Student: What is the target, and where does the antibody sit?

Tutor: It is an HPt domain-containing protein from Paracoccus. The site lies on helices and mixes hydrophobic, polar and charged side chains. Every effect on binding here is computed from predicted structures, and nothing is measured.

Student: The target sequence is: MEKVAILEVDEEINVDGRRIGEIVAELGETAAQSLLVSALEHLAEAFRQTMRAAEAGDFAQAVSHLDRLSRLAWQVGLVSLAGVAIDVGRCAETGDMAGFAATLARLSRVVNRSLTEIWDHDLDAEE

The starting Fv, with heavy (HC) and light (LC) chains each numbered sequentially, is: VH: QVQLQESGPGLVAPSQSLSITCTVSGFSLEDYFMNWVRQPPGKGLEWLGMINSFDKSRYNSALKSRLSISKDNSKSQVFLKMNSLHTDDTARYYCARYDGDGLGYWGQGTTVTVSS VL: DIVLTQSPASLSASVGETVTITCRASGNIFGMLAWYQQKQGKSPQLLVYYADELEDGVPSRFSGSGSGTQYSLKINSLQPDDFGSYYCQHSLAYPYTFGGGTKLEIK

Folding the sequences together gives this model.
């Protein structure tokens, strides 16, 4: 229990290093940073919409937002986030409510870590 | 039902400031990115900036020093302010909602003419 | 900033023809491209997002394609209602620039 909780806390936003390296090589560090900031902001929006739909019991809407979330994450190399979003969507589609709750909680942690990092970095960049 | 409507001053003198209000209904500003786009007469679309669901604003880099975007969630309003107006700022100004995939909902726009 | 270059700037075509409008990005935008239609005197309307996904309610004779730096909008069986201007826009990184537009005139 405690070891699992520690591992889940250590489960960070993992960006595909090859993908980010390709983006930096093609766009430069400043543009790549702007891409990541933009992607995380859009992912946060999609996540909030997922949560509202889930709270309302509108699982069709939740799946739609999760599909958007996973697509955005794949586009910029956020492989762990994309995978979790797919898993949440699958649980909703198959009626696995225990799996849905568990994977949604994991998604929330990964997104919250991403948002915290982006906002701290964004404040520094704006100065 | 999603609706967006821009309201602005119409005519403004050069060197003055422009303020435009976008009033929305049918959704919460807490959940969507709101964008500002302008279109000079006979010309193309120009992205001005946006404000996200966490009150962070992003701007067109060429205009950043003159632009301010803010919102009031409780009034369902988004604000665009532009300082130090030039006649080249004459345009139709639109607000638009980002639907996660693109700008899916647009207001009808409001025309602002910068002239003495 | 990423610059989007649309081609052609203007195009005349007959009803029933198939036309293709292109959008070239100054750097890889990873398919994060949208297409908009603007009819004379009206607000823009979203047609395509993520390069090839049709917005709900858009006729299937519209299709988007492309990757990397090269993108296209194709209109099969051109109809009179398709007259207007078309713009591409990317959402990769701020600023979210638009292309210069393509004016489609029907003969």

What does mutating LC tyrosine 94 to serine do?

Tutor: It is predicted to diminish binding. Tyr94 lies against target Ser38 and Glu41, hydrogen-bonding to Glu41 and, through backbone, to Ser34. Serine probably lacks the reach, though this variant has no reliable pose to inspect.

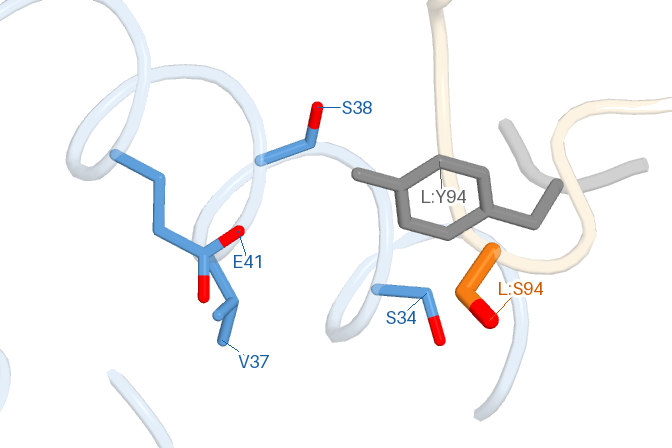
LC tyrosine 94 to serine near target Ser34, Ser38 and Glu41, with the old side chain gray, the new one orange and target residues blue. Dashes in these pictures mark polar contacts in a single prediction; the description keeps to bonds found in a majority of the models.

Student: And LC leucine 92 to phenylalanine?

Tutor: That ranks worse. Leu92 makes a hydrophobic contact with target Leu35. The variant cannot be placed confidently, so crowding by the ring is only a guess.

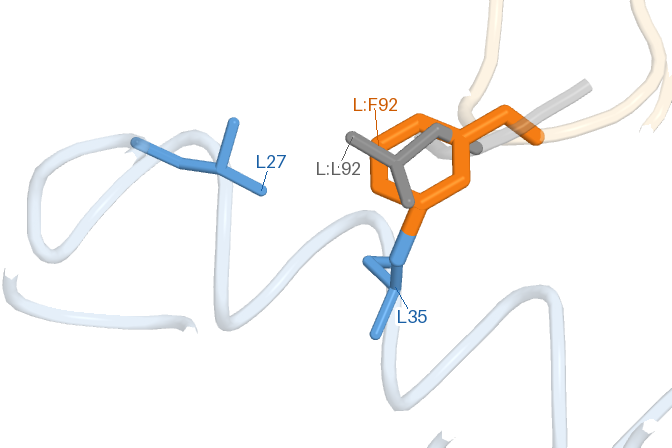
LC leucine 92 to phenylalanine, with target Leu27 and Leu35.

Student: What about LC tyrosine 94 to asparagine?

Tutor: It is predicted to be neutral. Asn94 only grazes target Ser34, the bond to Glu41 goes, and neighbouring contacts with target Arg19, Leu35 and His42 disappear. The contacts don't explain why it fares better than serine.

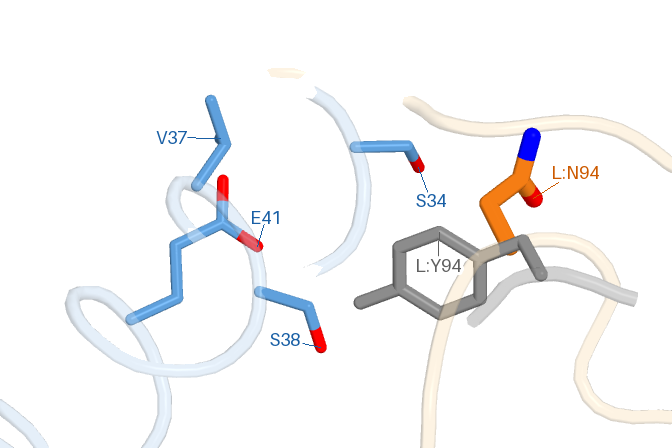
LC tyrosine 94 to asparagine, with target Ser34, Ser38 and Glu41.

Student: LC asparagine 28 to isoleucine?

Tutor: The mutation is predicted to be deleterious. Asn28, in CDR-L1, rests against target Glu26 with a backbone hydrogen bond. No dependable pose emerges, but a hydrophobic side chain may suit that acidic neighbour poorly.

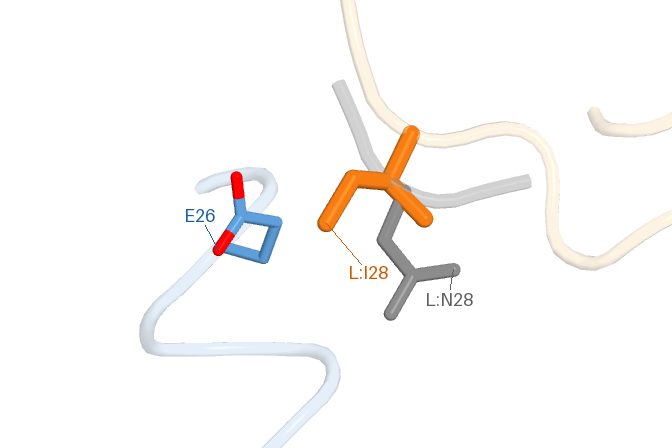
LC asparagine 28 to isoleucine, with target Glu26.

Student: How does HC serine 28 to glutamine fare?

Tutor: It ranks level with the parent sequence. Ser28 only brushes target Arg52, and glutamine finds no lasting partner, suggesting a peripheral position. LC Ala93 also loses touch with target Leu35.

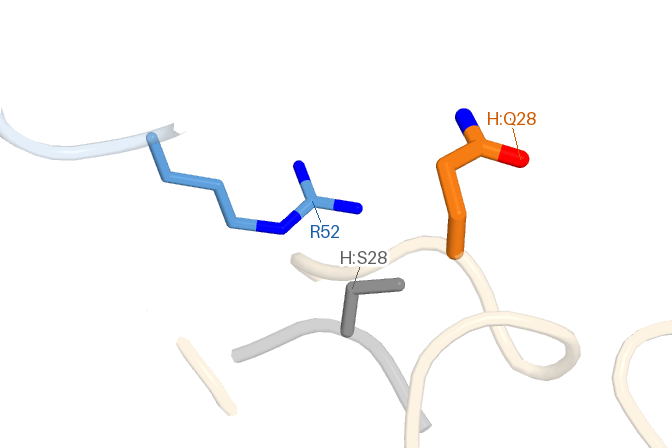
HC serine 28 to glutamine, with target Arg52.

Student: And LC tyrosine 94 to isoleucine?

Tutor: This is predicted to diminish binding. The pose is uncertain, but isoleucine has no hydroxyl for target Glu41. That cannot be the whole story, since asparagine also loses the bond.

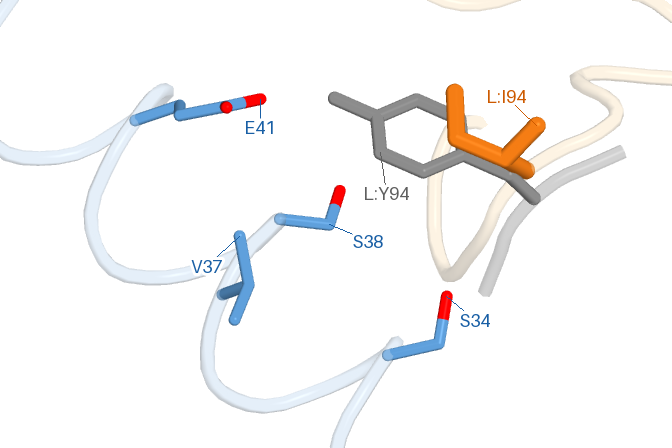
LC tyrosine 94 to isoleucine, with target Ser34, Ser38 and Glu41.

Student: What happens with HC phenylalanine 54 to histidine?

Tutor: The variant ranks worse. Phe54, in CDR-H2, nestles against target Ala44, Arg48 and Trp119. A smaller, more polar ring may cover this largely hydrophobic patch less well, though no trustworthy pose confirms it.

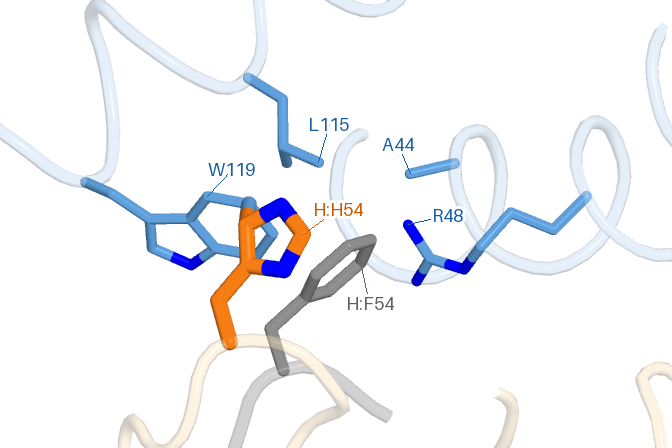
HC phenylalanine 54 to histidine, with target Ala44, Arg48, Leu115 and Trp119.

Student: HC arginine 58 to histidine?

Tutor: It is predicted to boost binding and enters the parent sequence. Arginine's salt bridge to target Glu41 gives way to a hydrogen bond and close packing with the same residue. The compact ring may fit better, even though HC Phe54 leaves target Trp119 and LC Asn28 loses its backbone bond to target Glu26.

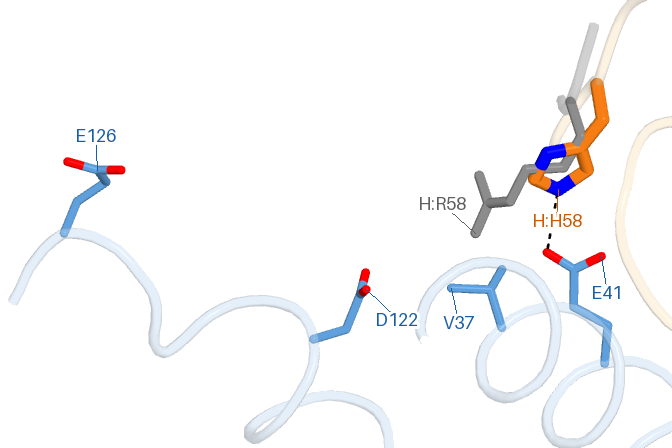
HC arginine 58 to histidine, with target Val37, Glu41, Asp122 and Glu126.

Student: Suppose we combine HC asparagine 52 to leucine, HC tyrosine 98 to glycine, LC phenylalanine 30 to arginine and LC tyrosine 96 to leucine?

Tutor: That ranks far worse. In the parent sequence, Asn52 hydrogen-bonds to target Glu41, Tyr98 leans on target His42, Phe30 meets target Arg19 and Leu35, and Tyr96 bonds to target Ser38 and His42. The variant has no credible pose, and no single mutation can be blamed.

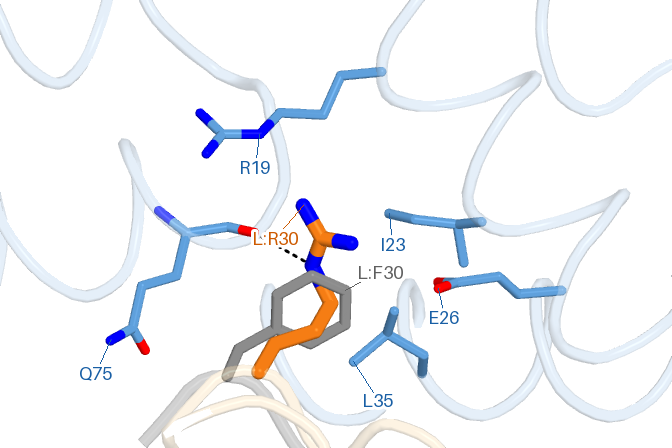
LC phenylalanine 30 to arginine, with target Arg19, Ile23, Glu26, Leu35 and Gln75.

Student: And HC aspartate 31 to glutamine, HC glycine 100 to tyrosine, LC asparagine 28 to arginine and LC tyrosine 96 to glutamine together?

Tutor: The set is predicted to be deleterious. Tyr100 reaches target Ala46, Gln49 and Arg68, and Arg28 adds a salt bridge to target Glu26. However, Gln31 gives up the salt bridge to target Arg52, and Gln96 drops the hydrogen bonds to target Ser38 and His42. The losses may outweigh the gains, but the effects cannot be separated.

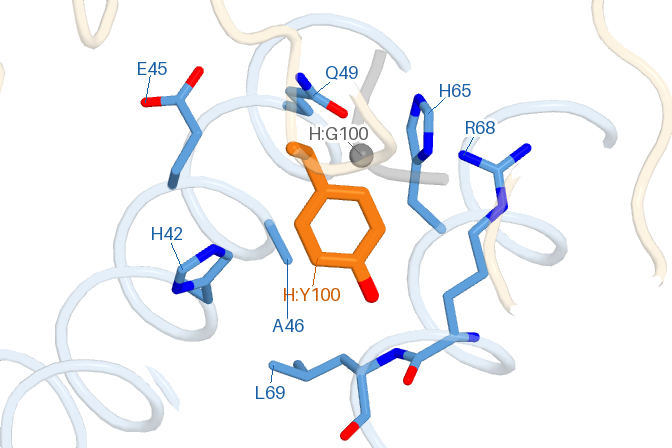
HC glycine 100 to tyrosine, with target His42, Ala46, Gln49 and Arg68.

Student: What about HC phenylalanine 33 to tryptophan?

Tutor: It ranks better and is carried forward. Both rings lie over target Glu41, His42 and Glu45, which the larger one may cover more fully. HC Ser53 gains hydrogen bonds to target Glu45 and Arg48, and HC Phe54 regains target Trp119, while some LC contacts fade.

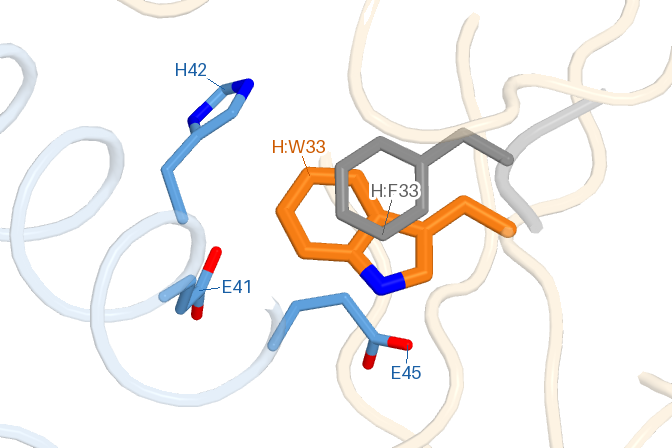
HC phenylalanine 33 to tryptophan, with target Glu41, His42 and Glu45.

Student: LC tyrosine 94 to methionine?

Tutor: It is predicted to diminish binding sharply. Met94 keeps the backbone bond to target Ser34 but loses the Ser38 contact and the Glu41 hydrogen bond. As with isoleucine, a nonpolar side chain seems ill suited to these polar neighbours.

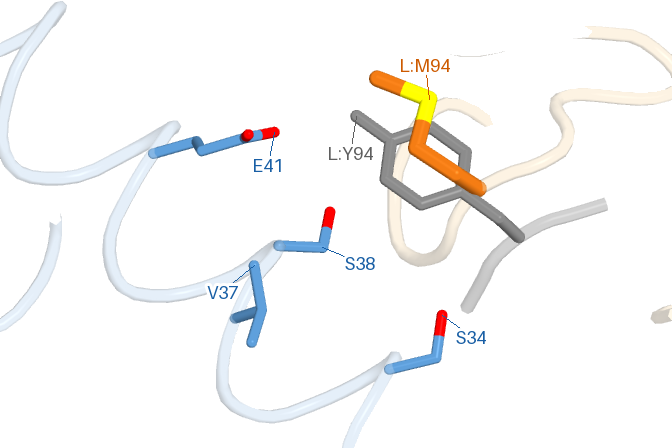
LC tyrosine 94 to methionine, with target Ser34, Ser38 and Glu41.

Student: How about combining, all on the LC, phenylalanine 30 to leucine, serine 91 to aspartate, leucine 92 to isoleucine and alanine 93 to isoleucine?

Tutor: This is predicted to be beneficial and becomes the parent sequence. Leu30 keeps the contact with target Gln75 and adds Leu35. Asp91 makes a backbone hydrogen bond to target His42, which serine only skims. Ile92 shifts from target Leu35 to Ala39, retaining a backbone bond to Ser38, while Ile93 reaches target Leu27 as well as Leu35. Fuller hydrophobic packing is a plausible reason, but the credit belongs to the group.

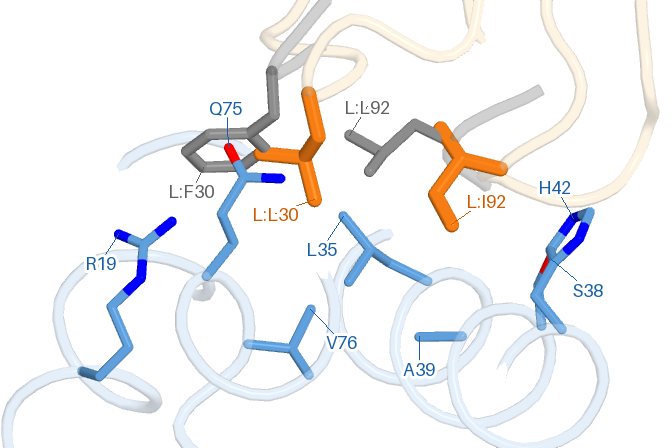
LC leucine 92 to isoleucine and phenylalanine 30 to leucine, with target Leu35, Ser38, Ala39 and Gln75.

Student: And HC serine 53 to aspartate?

Tutor: That ranks worse. A hydrogen bond to target Glu45 is traded for a salt bridge to Arg48, and the LC gains salt bridges to target Arg71. Yet HC Phe54 pulls away from target Glu41, Ala44 and Trp119. Repulsion between the aspartate and Glu45 may shift the loop.

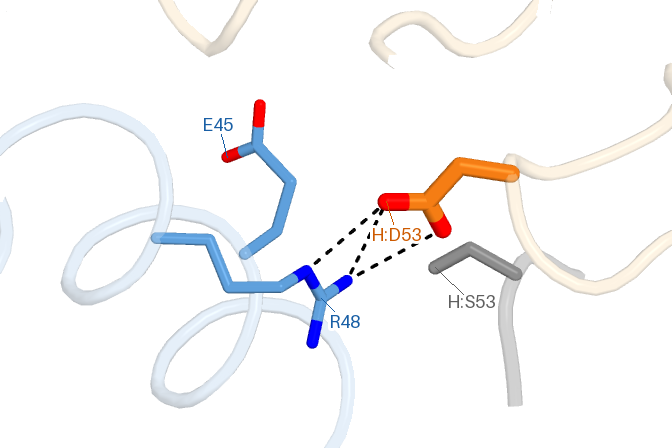
HC serine 53 to aspartate, with target Glu45 and Arg48.

Student: LC methionine 32 to isoleucine?

Tutor: The predicted effect is neutral. Met32 sits against target His42, whereas isoleucine just brushes target Leu72, so the methionine contact seems dispensable.

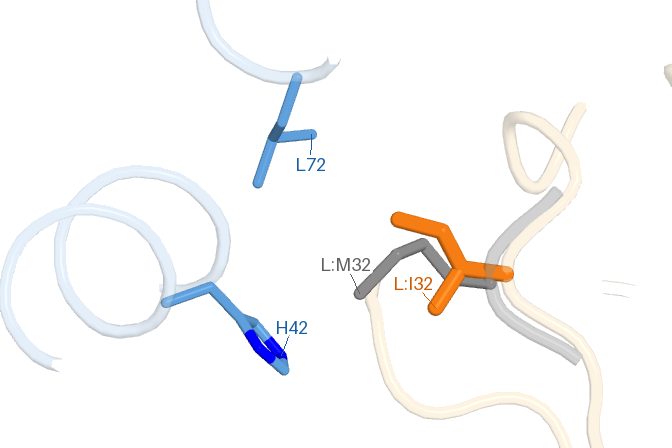
LC methionine 32 to isoleucine, with target His42 and Leu72.

Student: What does HC asparagine 52 to leucine do alone?

Tutor: It ranks about the same, and the parent sequence stays. Leucine touches target Glu41 without the hydrogen bond, while HC Lys56 gains a salt bridge to Glu41, perhaps compensating. HC Phe54 again loses its contacts, so that loss alone may not explain the result at HC position 53.

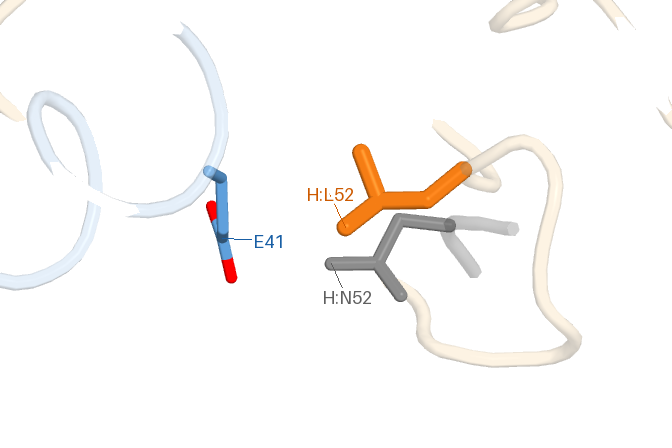
HC asparagine 52 to leucine, with target Glu41.

Student: Which design is best overall?

Tutor: The one carrying HC Trp33 and His58 with LC Leu30, Asp91, Ile92 and Ile93. It ranks far better than the start, though its predicted interface is only moderately confident.

Its sequence is: VH: QVQLQESGPGLVAPSQSLSITCTVSGFSLEDYWMNWVRQPPGKGLEWLGMINSFDKSHYNSALKSRLSISKDNSKSQVFLKMNSLHTDDTARYYCARYDGDGLGYWGQGTTVTVSS VL: DIVLTQSPASLSASVGETVTITCRASGNILGMLAWYQQKQGKSPQLLVYYADELEDGVPSRFSGSGSGTQYSLKINSLQPDDFGSYYCQHDIIYPYTFGGGTKLEIK

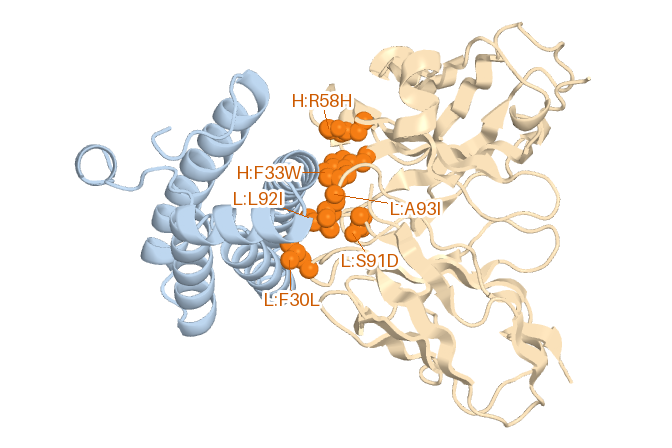
The whole final complex, with the target pale blue, the binder pale orange and side chains that differ from the start as orange spheres.

Student: So what does this target want from a binder?

Tutor: The predictions favor rings and hydrogen-bonding groups around target Ser38, Glu41, His42 and Glu45, supplied by HC Trp33, Ser53 and His58 and LC Tyr94 and Tyr96. They favor a hydrophobic ring, HC Phe54, by target Ala44, Leu115 and Trp119, and, judged as a group, aliphatic side chains at LC 30, 92 and 93 over target Leu27, Leu35 and Ala39. HC Asp31 and Asp101 pair with the target's arginines, though neither is tested alone. HC 28, HC 52 and LC 32 tolerate the mutations tried.

The predictions disfavor serine, isoleucine or methionine at LC 94, phenylalanine at LC 92, isoleucine at LC 28, histidine at HC 54 and aspartate at HC 53. A new salt bridge is no guarantee of better predicted binding.